# Fitting a minibinder to a Pseudomonas Hint domain

How does a small helical protein hold a surface that mixes oily side chains, charged groups and exposed backbone? Nonpolar groups need close packing, while polar groups that give up water need new partners. That is the problem posed by this site on a Hint domain-containing protein from Pseudomonas.

Target sequence: MPGNILRKGTLLILSGPANHLHIVMNDPVYSHEHGYDGVLAVNISSIKPGVYYDPSCILTTNCHPFVRWESWVVYKEAAVFDASRLDLKVDAGEIVSHHPVSDDLYNRVRAGFEISRHLPRKIGRFIRQNHF

Starting binder, 77 residues: QLTPAEREALRTILFLNKNVSAEYGEDAERALGPHSPLAKAARRASRVFQRWLRGEEGTEAEYEAEDEAEDERLRRQ

Structure prediction before any mutation:
Amino acid sequence: MPGNILRKGTLLILSGPANHLHIVMNDPVYSHEHGYDGVLAVNISSIKPGVYYDPSCILTTNCHPFVRWESWVVYKEAAVFDASRLDLKVDAGEIVSHHPVSDDLYNRVRAGFEISRHLPRKIGRFIRQNHF
Amino acid sequence: QLTPAEREALRTILFLNKNVSAEYGEDAERALGPHSPLAKAARRASRVFQRWLRGEEGTEAEYEAEDEAEDERLRRQ
């Protein structure tokens, strides 16, 4: 079965009470720390009046079809997902794969991992260990 | 392993994911209110789903505690 989970791919995954676009930052790679083939993914959220947001990477409505409002990348919630479990849910139609991000958007999101003050330490470790 | 309650909540959320978010955007919580039973169930199921996707396990007690903490946080907004 071909892999559905690839670098620059996107997934609509329920987070809180609604779907959020998640951007996949790497092709699956085995992680000893997690015990599975892992992909780092990060979700986006719309900017809301009076609500704090991490300004490290701001997305405009024209950068991706799913982005309907000015949005921010939620680096605090970045996580290493089990690629096999993601793939299973995409094959079953329970997670929807969406339009991939452009190289430009990918690079902007990737750069924000170095800027954000909210990135969990273990996410930084995963990036360093896998050189992406 | 998911409990029966967790599995049912997950099925509800996946149904909402397919039928609500695609047509009504991300803000089903605003339409229903943050303390409505459906919104609370959605947040619990989402937390279970996210944890499972990360290769993690949760207990009923852990999910109950997280629900209470979240409810308190939302009341203070």

The binder begins with its third helix against the target's Leu14 and Gly16 and a patch that includes Phe81, Arg85, Leu86 and Ile95. Every structure and binding effect described here is computed, not measured. Each variant carries one or more swaps in the binder and is compared with the incumbent, the best design up to that point.

## Phe49Leu

Seemingly, the Phe49Leu variant's predicted affinity is higher than that of the starting design. In the third helix, phenylalanine lies against the target's Ile13, Lys89 and Ile95. Leucine keeps only Lys89, and the binder's Gln50 loses touch with target Phe81. A smaller hydrophobic group may seat more easily, but the contacts alone do not explain the gain. Leu49 is carried forward.

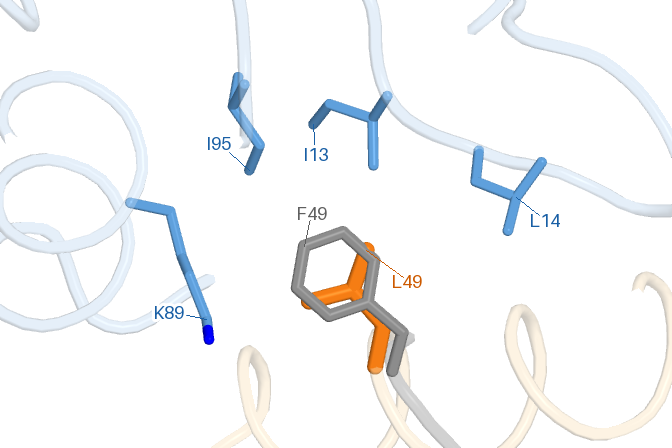
Phe49Leu beside target Ile13, Lys89 and Ile95, with the old side chain gray, the new one orange and target residues blue. These views use one predicted model apiece and draw its polar contacts as dashes; the text counts only contacts that most of the models share.

## Gly55His

The modelled interaction made by the Gly55His variant loses a great deal of strength against the incumbent. Gly55, in the loop after the third helix, only grazes target Tyr36 and Arg85. With histidine, no reliable binding mode emerges, so the cause is uncertain. Glycine stays.

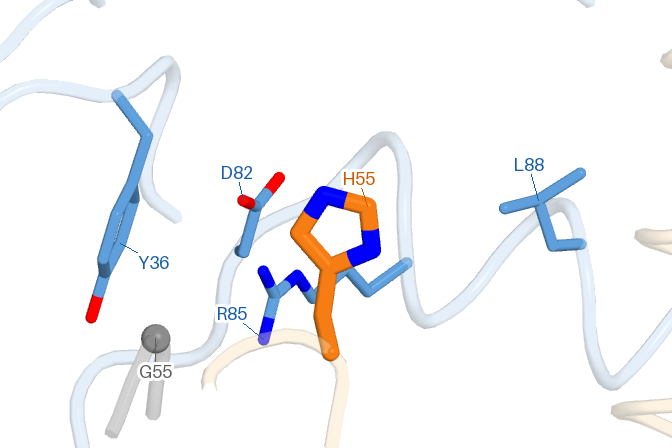
Gly55His overlaid on the incumbent's pose, near target Tyr36, Asp82 and Arg85.

## Leu32Ala

With Leu32Ala, this binder is predicted to grip the target about the same. The second-helix leucine just brushes target Pro17, and alanine makes no lasting contact. So marginal a touch apparently contributes little, and the incumbent stands.

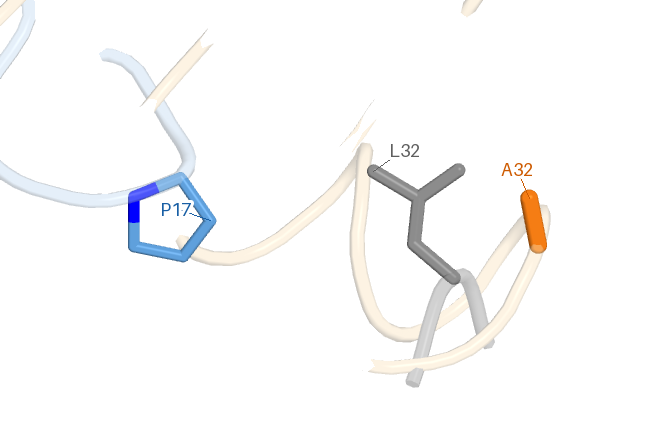
Leu32Ala beside target Pro17.

## Ala22Ile

With Ala22Ile in place, the target is engaged about as well as by the incumbent, according to the prediction. This loop residue trades contact with target Phe66 for Leu12 and Val96. One hydrophobic contact seems to substitute for another, and the swap is not kept.

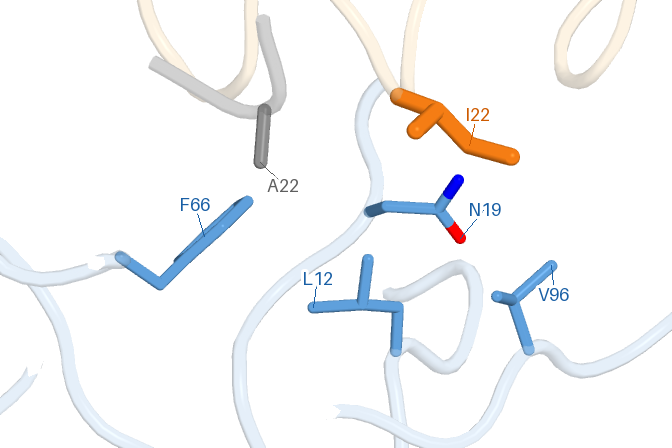
Ala22Ile among target Leu12, Asn19, Phe66 and Val96.

## Ser46Leu

The Ser46Leu variant's computed affinity is far lower than the incumbent's. The binder's Ser46, in the third helix, nestles against target Leu14, Ser15 and Gly16 and hydrogen-bonds to the backbone of Leu14 and Gly16. Leucine touches the same residues, but the bonds vanish and the binder shifts. Hydrophobic bulk probably cannot repay the loss of a partner for that backbone, so serine remains.

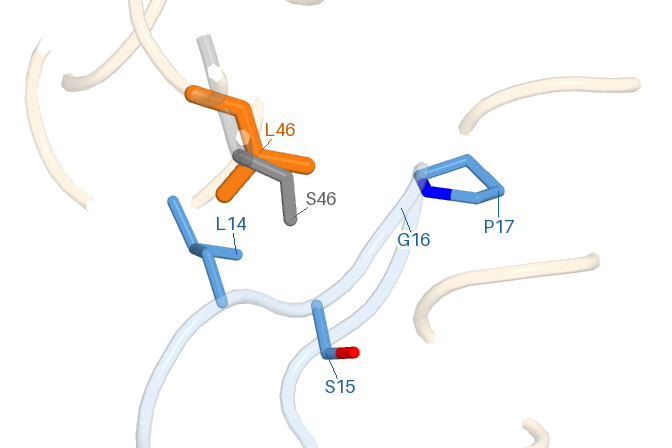
Ser46Leu against target Leu14, Ser15, Gly16 and Pro17.

## Asn17Ser, Trp52Tyr and Leu53Ser

The variant combining Asn17Ser, Trp52Tyr and Leu53Ser is predicted to make a much weaker interaction, with no dependable pose. In the incumbent, Asn17 of the first helix scarcely reaches target Asn19. In the third helix, Trp52 rests on target Arg85 and Lys89, and Leu53 sits among target Ile13, Phe81, Arg85, Leu86 and Ile95. A small polar serine in that oily pocket is a plausible culprit, though the swaps cannot be separated. None is kept.

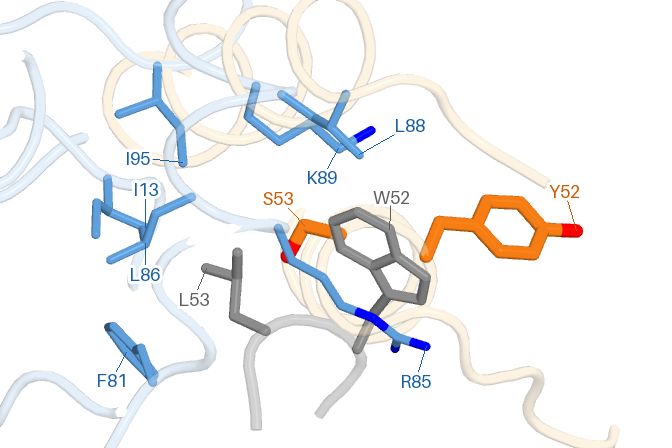
Leu53Ser and Trp52Tyr overlaid on the incumbent's pose, near target Phe81, Arg85, Leu86 and Lys89.

## Ser46Glu

With Ser46Glu, the binder is expected to grip the target worse. Glutamate retains the packing and a hydrogen bond to the backbone of target Gly16, but loses the bond to target Leu14. The binder's Glu29 also leaves target Pro17. A hydroxyl can both donate and accept hydrogen bonds, whereas a carboxylate only accepts, which may explain the incomplete replacement. The incumbent holds.

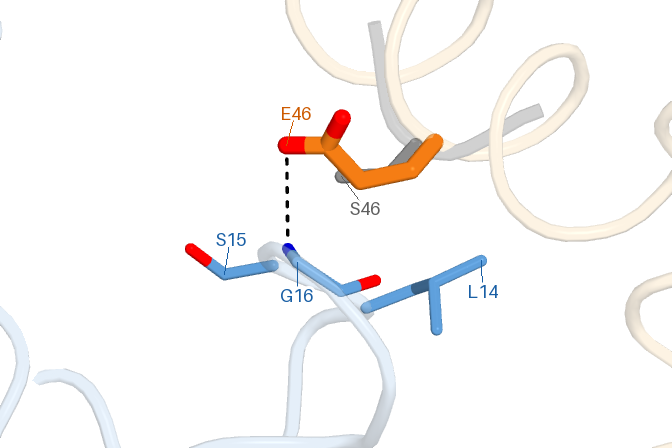
Ser46Glu against target Leu14, Ser15 and Gly16.

## Leu53Val

With Leu53Val in place, the target is predicted to be engaged far worse, and no credible pose is found. Valine is hydrophobic but shorter than leucine, and its early branching suits helices less well. It may fail to reach into the pocket lined by target Phe81, Leu86 and Ile95. Leucine is retained.

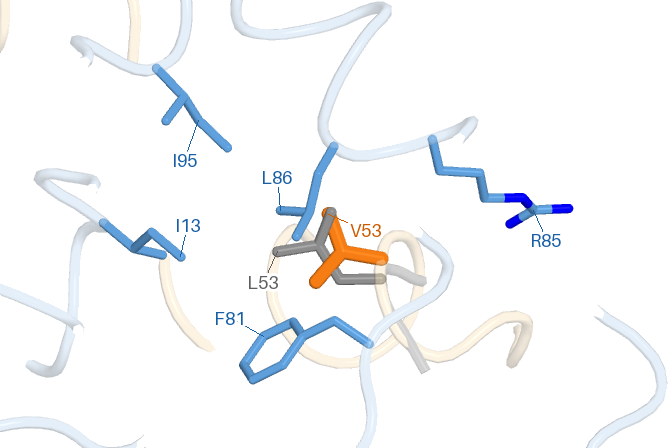
Leu53Val among target Ile13, Phe81, Arg85, Leu86 and Ile95.

## Ser46Asp

The Ser46Asp variant's predicted affinity falls far below the incumbent's. No trustworthy arrangement replaces serine's bonds to the backbone of target Leu14 and Gly16. Aspartate is smaller than glutamate yet fares worse, so size is not the whole story. Its short side chain may leave the charge trapped against the target. The swap is dropped.

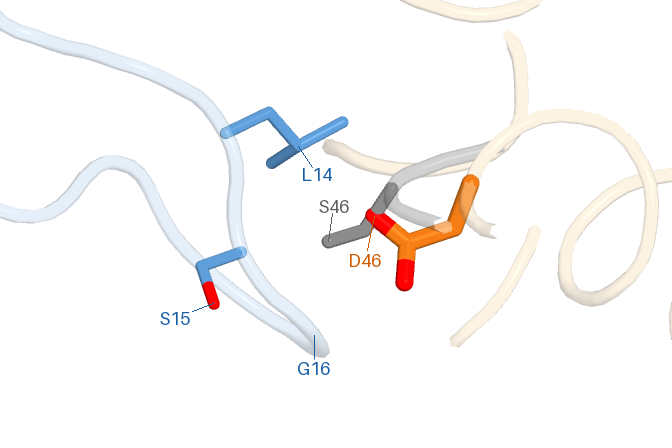
Ser46Asp against target Leu14, Ser15 and Gly16.

## Leu10Arg

The modelled interaction made by the Leu10Arg variant gains a great deal of strength over the incumbent. Leucine, in the first helix, has no stable contact with the target, while arginine reaches Glu94 in a target loop. Opposite charges plausibly help, although the model shows packing and no salt bridge. The binder's Arg54 loses contact with target Ala79, yet the balance is favorable. Arg10 joins Leu49 in the new incumbent.

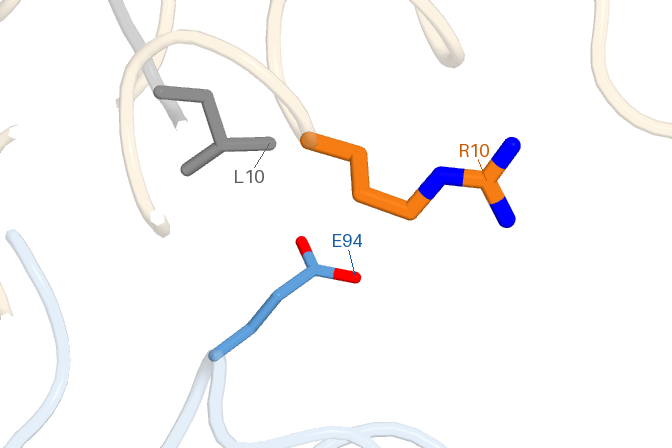
Leu10Arg beside target Glu94, with the old binder overlaid on the new pose.

## Leu53Phe

With Leu53Phe, this binder's computed grip is about the same. The ring keeps leucine's contacts, including the main-chain hydrogen bond to target Asp82, and adds target Ile13 and Lys89. The binder's Arg54 regains target Ala79. However, the binder's Ile13, Asn17 and Leu49 lose contacts with target Leu14, Asn19 and Lys89, respectively. Gains and losses appear to cancel, and leucine stays.

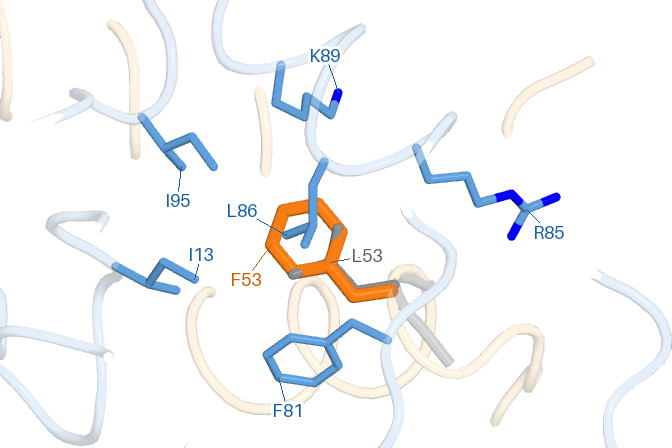
Leu53Phe among target Ile13, Phe81, Arg85, Leu86, Lys89 and Ile95.

## Leu53His

With Leu53His in place, the target is expected to be engaged worse than by the incumbent. Histidine keeps the main-chain bond to target Asp82 and touches Phe81, Leu86 and Ile95, but loses Arg85. The binder's Leu49 also comes off target Lys89. Since phenylalanine is tolerated, the likely drawback is the ring's polarity in a mostly nonpolar pocket. The incumbent is unchanged.

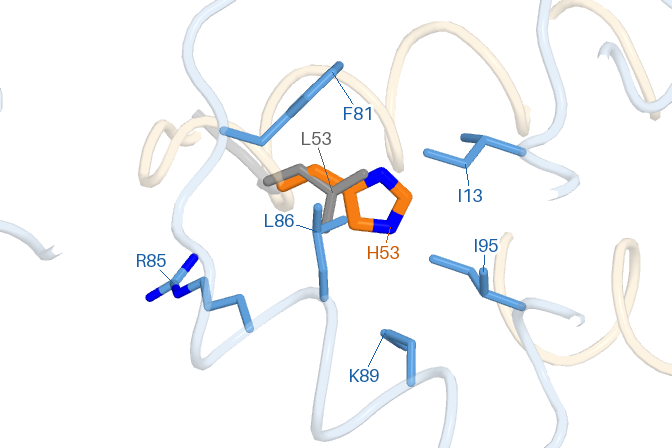
Leu53His among target Phe81, Arg85, Leu86, Lys89 and Ile95.

## Asp27Glu

The Asp27Glu variant's predicted affinity roughly matches the incumbent's. Aspartate, in the second helix, hardly reaches target Arg68 and Trp69. The longer glutamate forms a salt bridge with the first and leans on the second. The new ion pair may only repay the cost of shedding water and fixing a flexible side chain. It is not adopted.

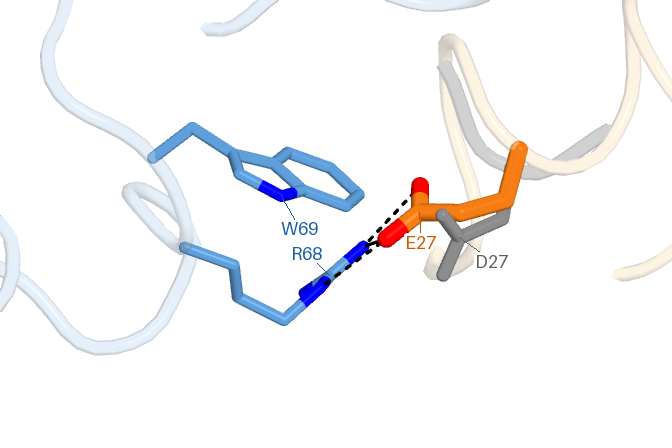
Asp27Glu beside target Arg68 and Trp69.

## Glu6Gln, Arg54Leu and Gly55His

The variant with Glu6Gln, Arg54Leu and Gly55His loses much of the incumbent's predicted strength, and its pose is unresolved. Beforehand, Glu6 in the first helix has no steady partner, and Gly55 has only glancing contacts. Arg54, ending the third helix, lies on target Phe81 and hydrogen-bonds through its backbone to target Tyr36. Losing arginine could matter, but Gly55His has already fared badly alone, so blame cannot be assigned. The set is discarded.

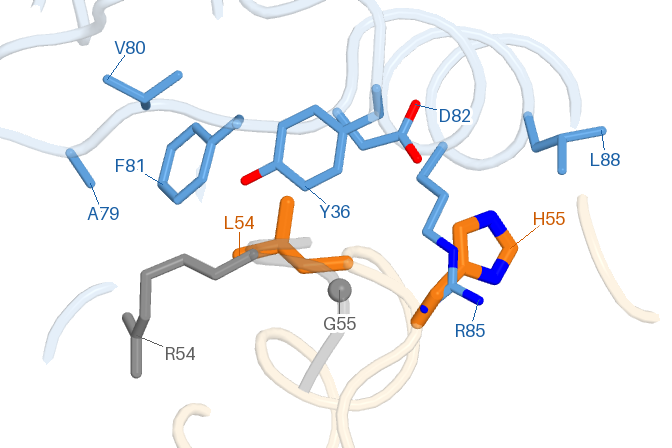
Arg54Leu and Gly55His overlaid on the incumbent's pose, near target Tyr36, Phe81, Asp82 and Arg85.

## Glu6Gln, Ser21Gly and Gly55His

With Glu6Gln, Ser21Gly and Gly55His, this binder is predicted to grip the target better. Residue 6 remains out of contact, and loop residue 21 gives up a faint touch on target Asn19. His55 now sits against target Tyr36, Asp82 and Arg85, hydrogen-bonding to the last two. Near Gly21, the binder's Ala22 gains target Val96, and its Tyr24 gains target Ala18 and Asn19. Lost are the contact of binder Glu26 with target Ser46 and the backbone bond of binder Arg54 to target Tyr36.

Glycine may let its loop settle closer, while histidine suits its polar neighbors. Yet both earlier variants with His55 fared far worse, so its value seems to depend on context, and no single swap earns the credit. All three enter the incumbent.

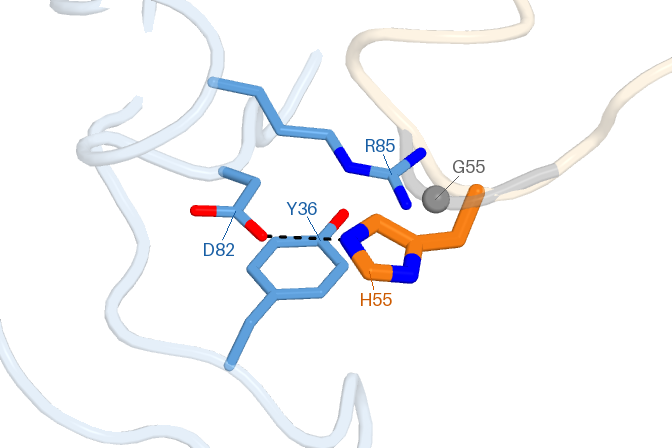
Gly55His among target Tyr36, Asp82 and Arg85.

## Ala42Val, Arg43Gln and Gln50Lys

With Ala42Val, Arg43Gln and Gln50Lys in place, predicted engagement is far worse, and no convincing complex forms. All three lie in the third helix. In the incumbent, Ala42 touches target Leu14 and Pro17, Arg43 covers target Gly16 and Pro17, and Gln50 touches target Ile13 and hydrogen-bonds to the backbone of target Leu14. Crowding by valine or loss of the glutamine's bond could be responsible, but neither is tested alone. The incumbent remains.

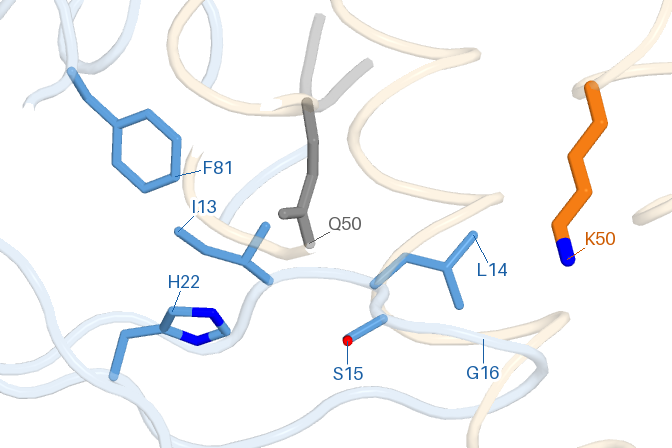
Gln50Lys overlaid on the incumbent's pose, near target Ile13, Leu14 and Phe81.

## His55Leu

The His55Leu variant's computed affinity is far lower than the incumbent's, with no well-defined pose. Leucine offers similar bulk, but its side chain cannot hydrogen-bond to target Asp82 or Arg85. This suggests that, in the present background, a residue filling this space needs polar groups. Histidine stays.

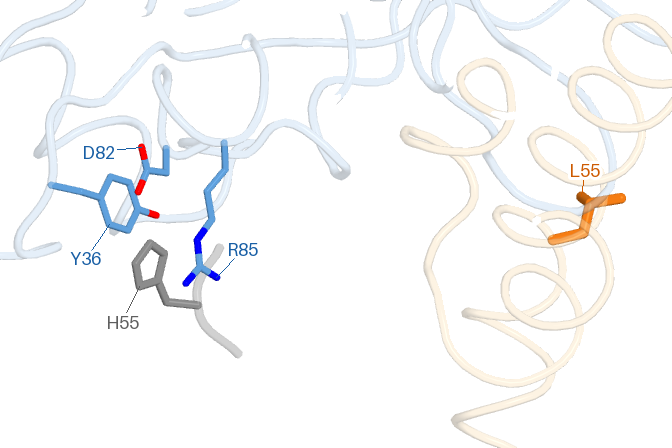
His55Leu overlaid on the incumbent's pose, near target Tyr36, Asp82 and Arg85.

## Leu14Tyr, Glu23Lys and Glu29Gln

The predicted interaction of the variant with Leu14Tyr, Glu23Lys and Glu29Gln weakens sharply, leaving the pose uncertain. In the incumbent, the binder's first-helix Leu14 rests on target Gly93 and Glu94. Its loop residue Glu23 forms a salt bridge with target Arg68 and a hydrogen bond with His98, and its second-helix Glu29 touches target Pro17. Lysine could repel Arg68 and tyrosine could crowd the target loop, but their effects are entangled. None is carried forward.

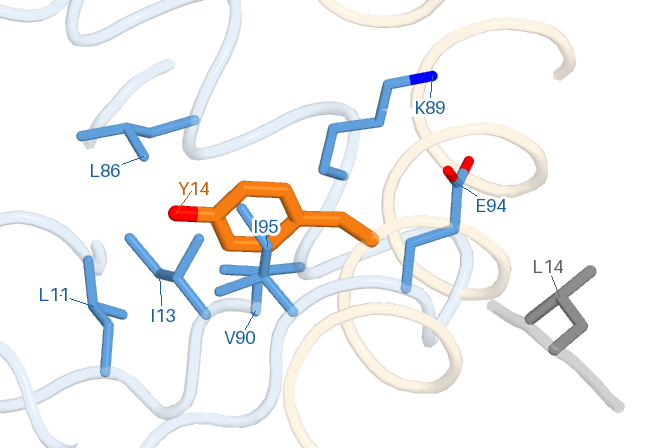
Leu14Tyr overlaid on the incumbent's pose, near target Lys89, Glu94 and Ile95.

## Leu16Gln, Ala42Arg and Ser46Lys

With Leu16Gln, Ala42Arg and Ser46Lys, the binder's modelled grip is far worse. Residue 16, in the first helix, leaves target Leu14, and residue 42 moves from target Leu14 and Pro17 to Gly16 and Pro17. Lys46 touches only target Ser15, without serine's backbone bonds. The binder shifts, its Gln50 gaining target Phe81 while its Arg10, Ile13 and Asn17 lose contacts at target Gly93 and Glu94. The result fits the other swaps at position 46, though all three changes may contribute. The incumbent is kept.

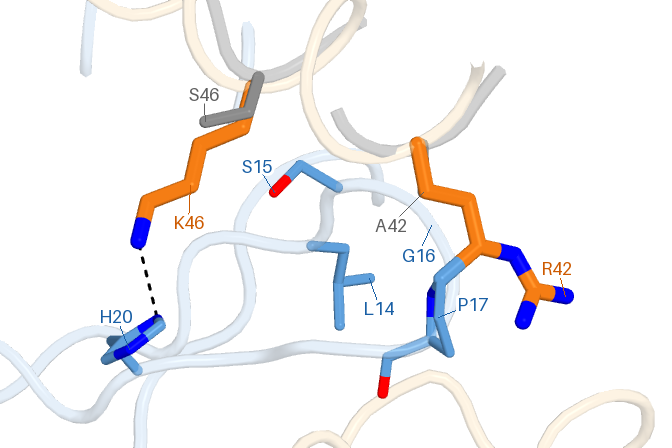
Ser46Lys and Ala42Arg near target Leu14, Ser15, Gly16 and Pro17.

## The resulting design

The best design overall carries Glu6Gln, Leu10Arg, Ser21Gly, Phe49Leu and Gly55His. It is predicted to bind far better than the starting design, with a well-defined modelled interface.

Final sequence: QLTPAQREARRTILFLNKNVGAEYGEDAERALGPHSPLAKAARRASRVLQRWLRHEEGTEAEYEAEDEAEDERLRRQ

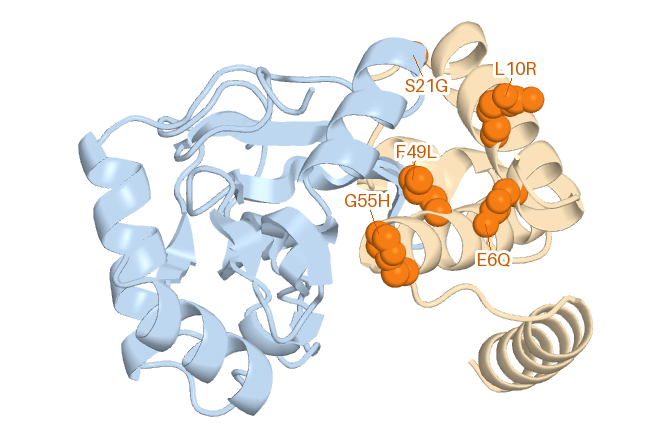
The final complex, with the target pale blue, the binder pale orange and the changed side chains as orange spheres.

## What this target wants from a binder

The predictions favor a third helix anchored by two kinds of chemistry. At binder position 46, a small serine hydrogen-bonds to the backbone of target Leu14 and Gly16. At position 53, leucine, or about equally phenylalanine, fills the pocket of target Phe81, Leu86 and Ile95. Nearby, leucine is preferred to phenylalanine at 49, while Gln50 and Trp52 supply contacts that were never tested singly.

Around this core, the predictions favor arginine at binder position 10, facing target Glu94. They also favor histidine at 55, facing target Asp82 and Arg85, though its benefit appears only in a design that also has Arg10, Gln6 and Gly21. The binder's Glu23 and Glu26 add salt bridges to target Arg68 and Lys48.

The modelled results argue against bulk or charge at binder position 46, short or polar side chains at 53, and leucine in place of His55. The swaps tried at the edges, at 22, 27 and 32, change little, so a new contact need not mean tighter predicted binding.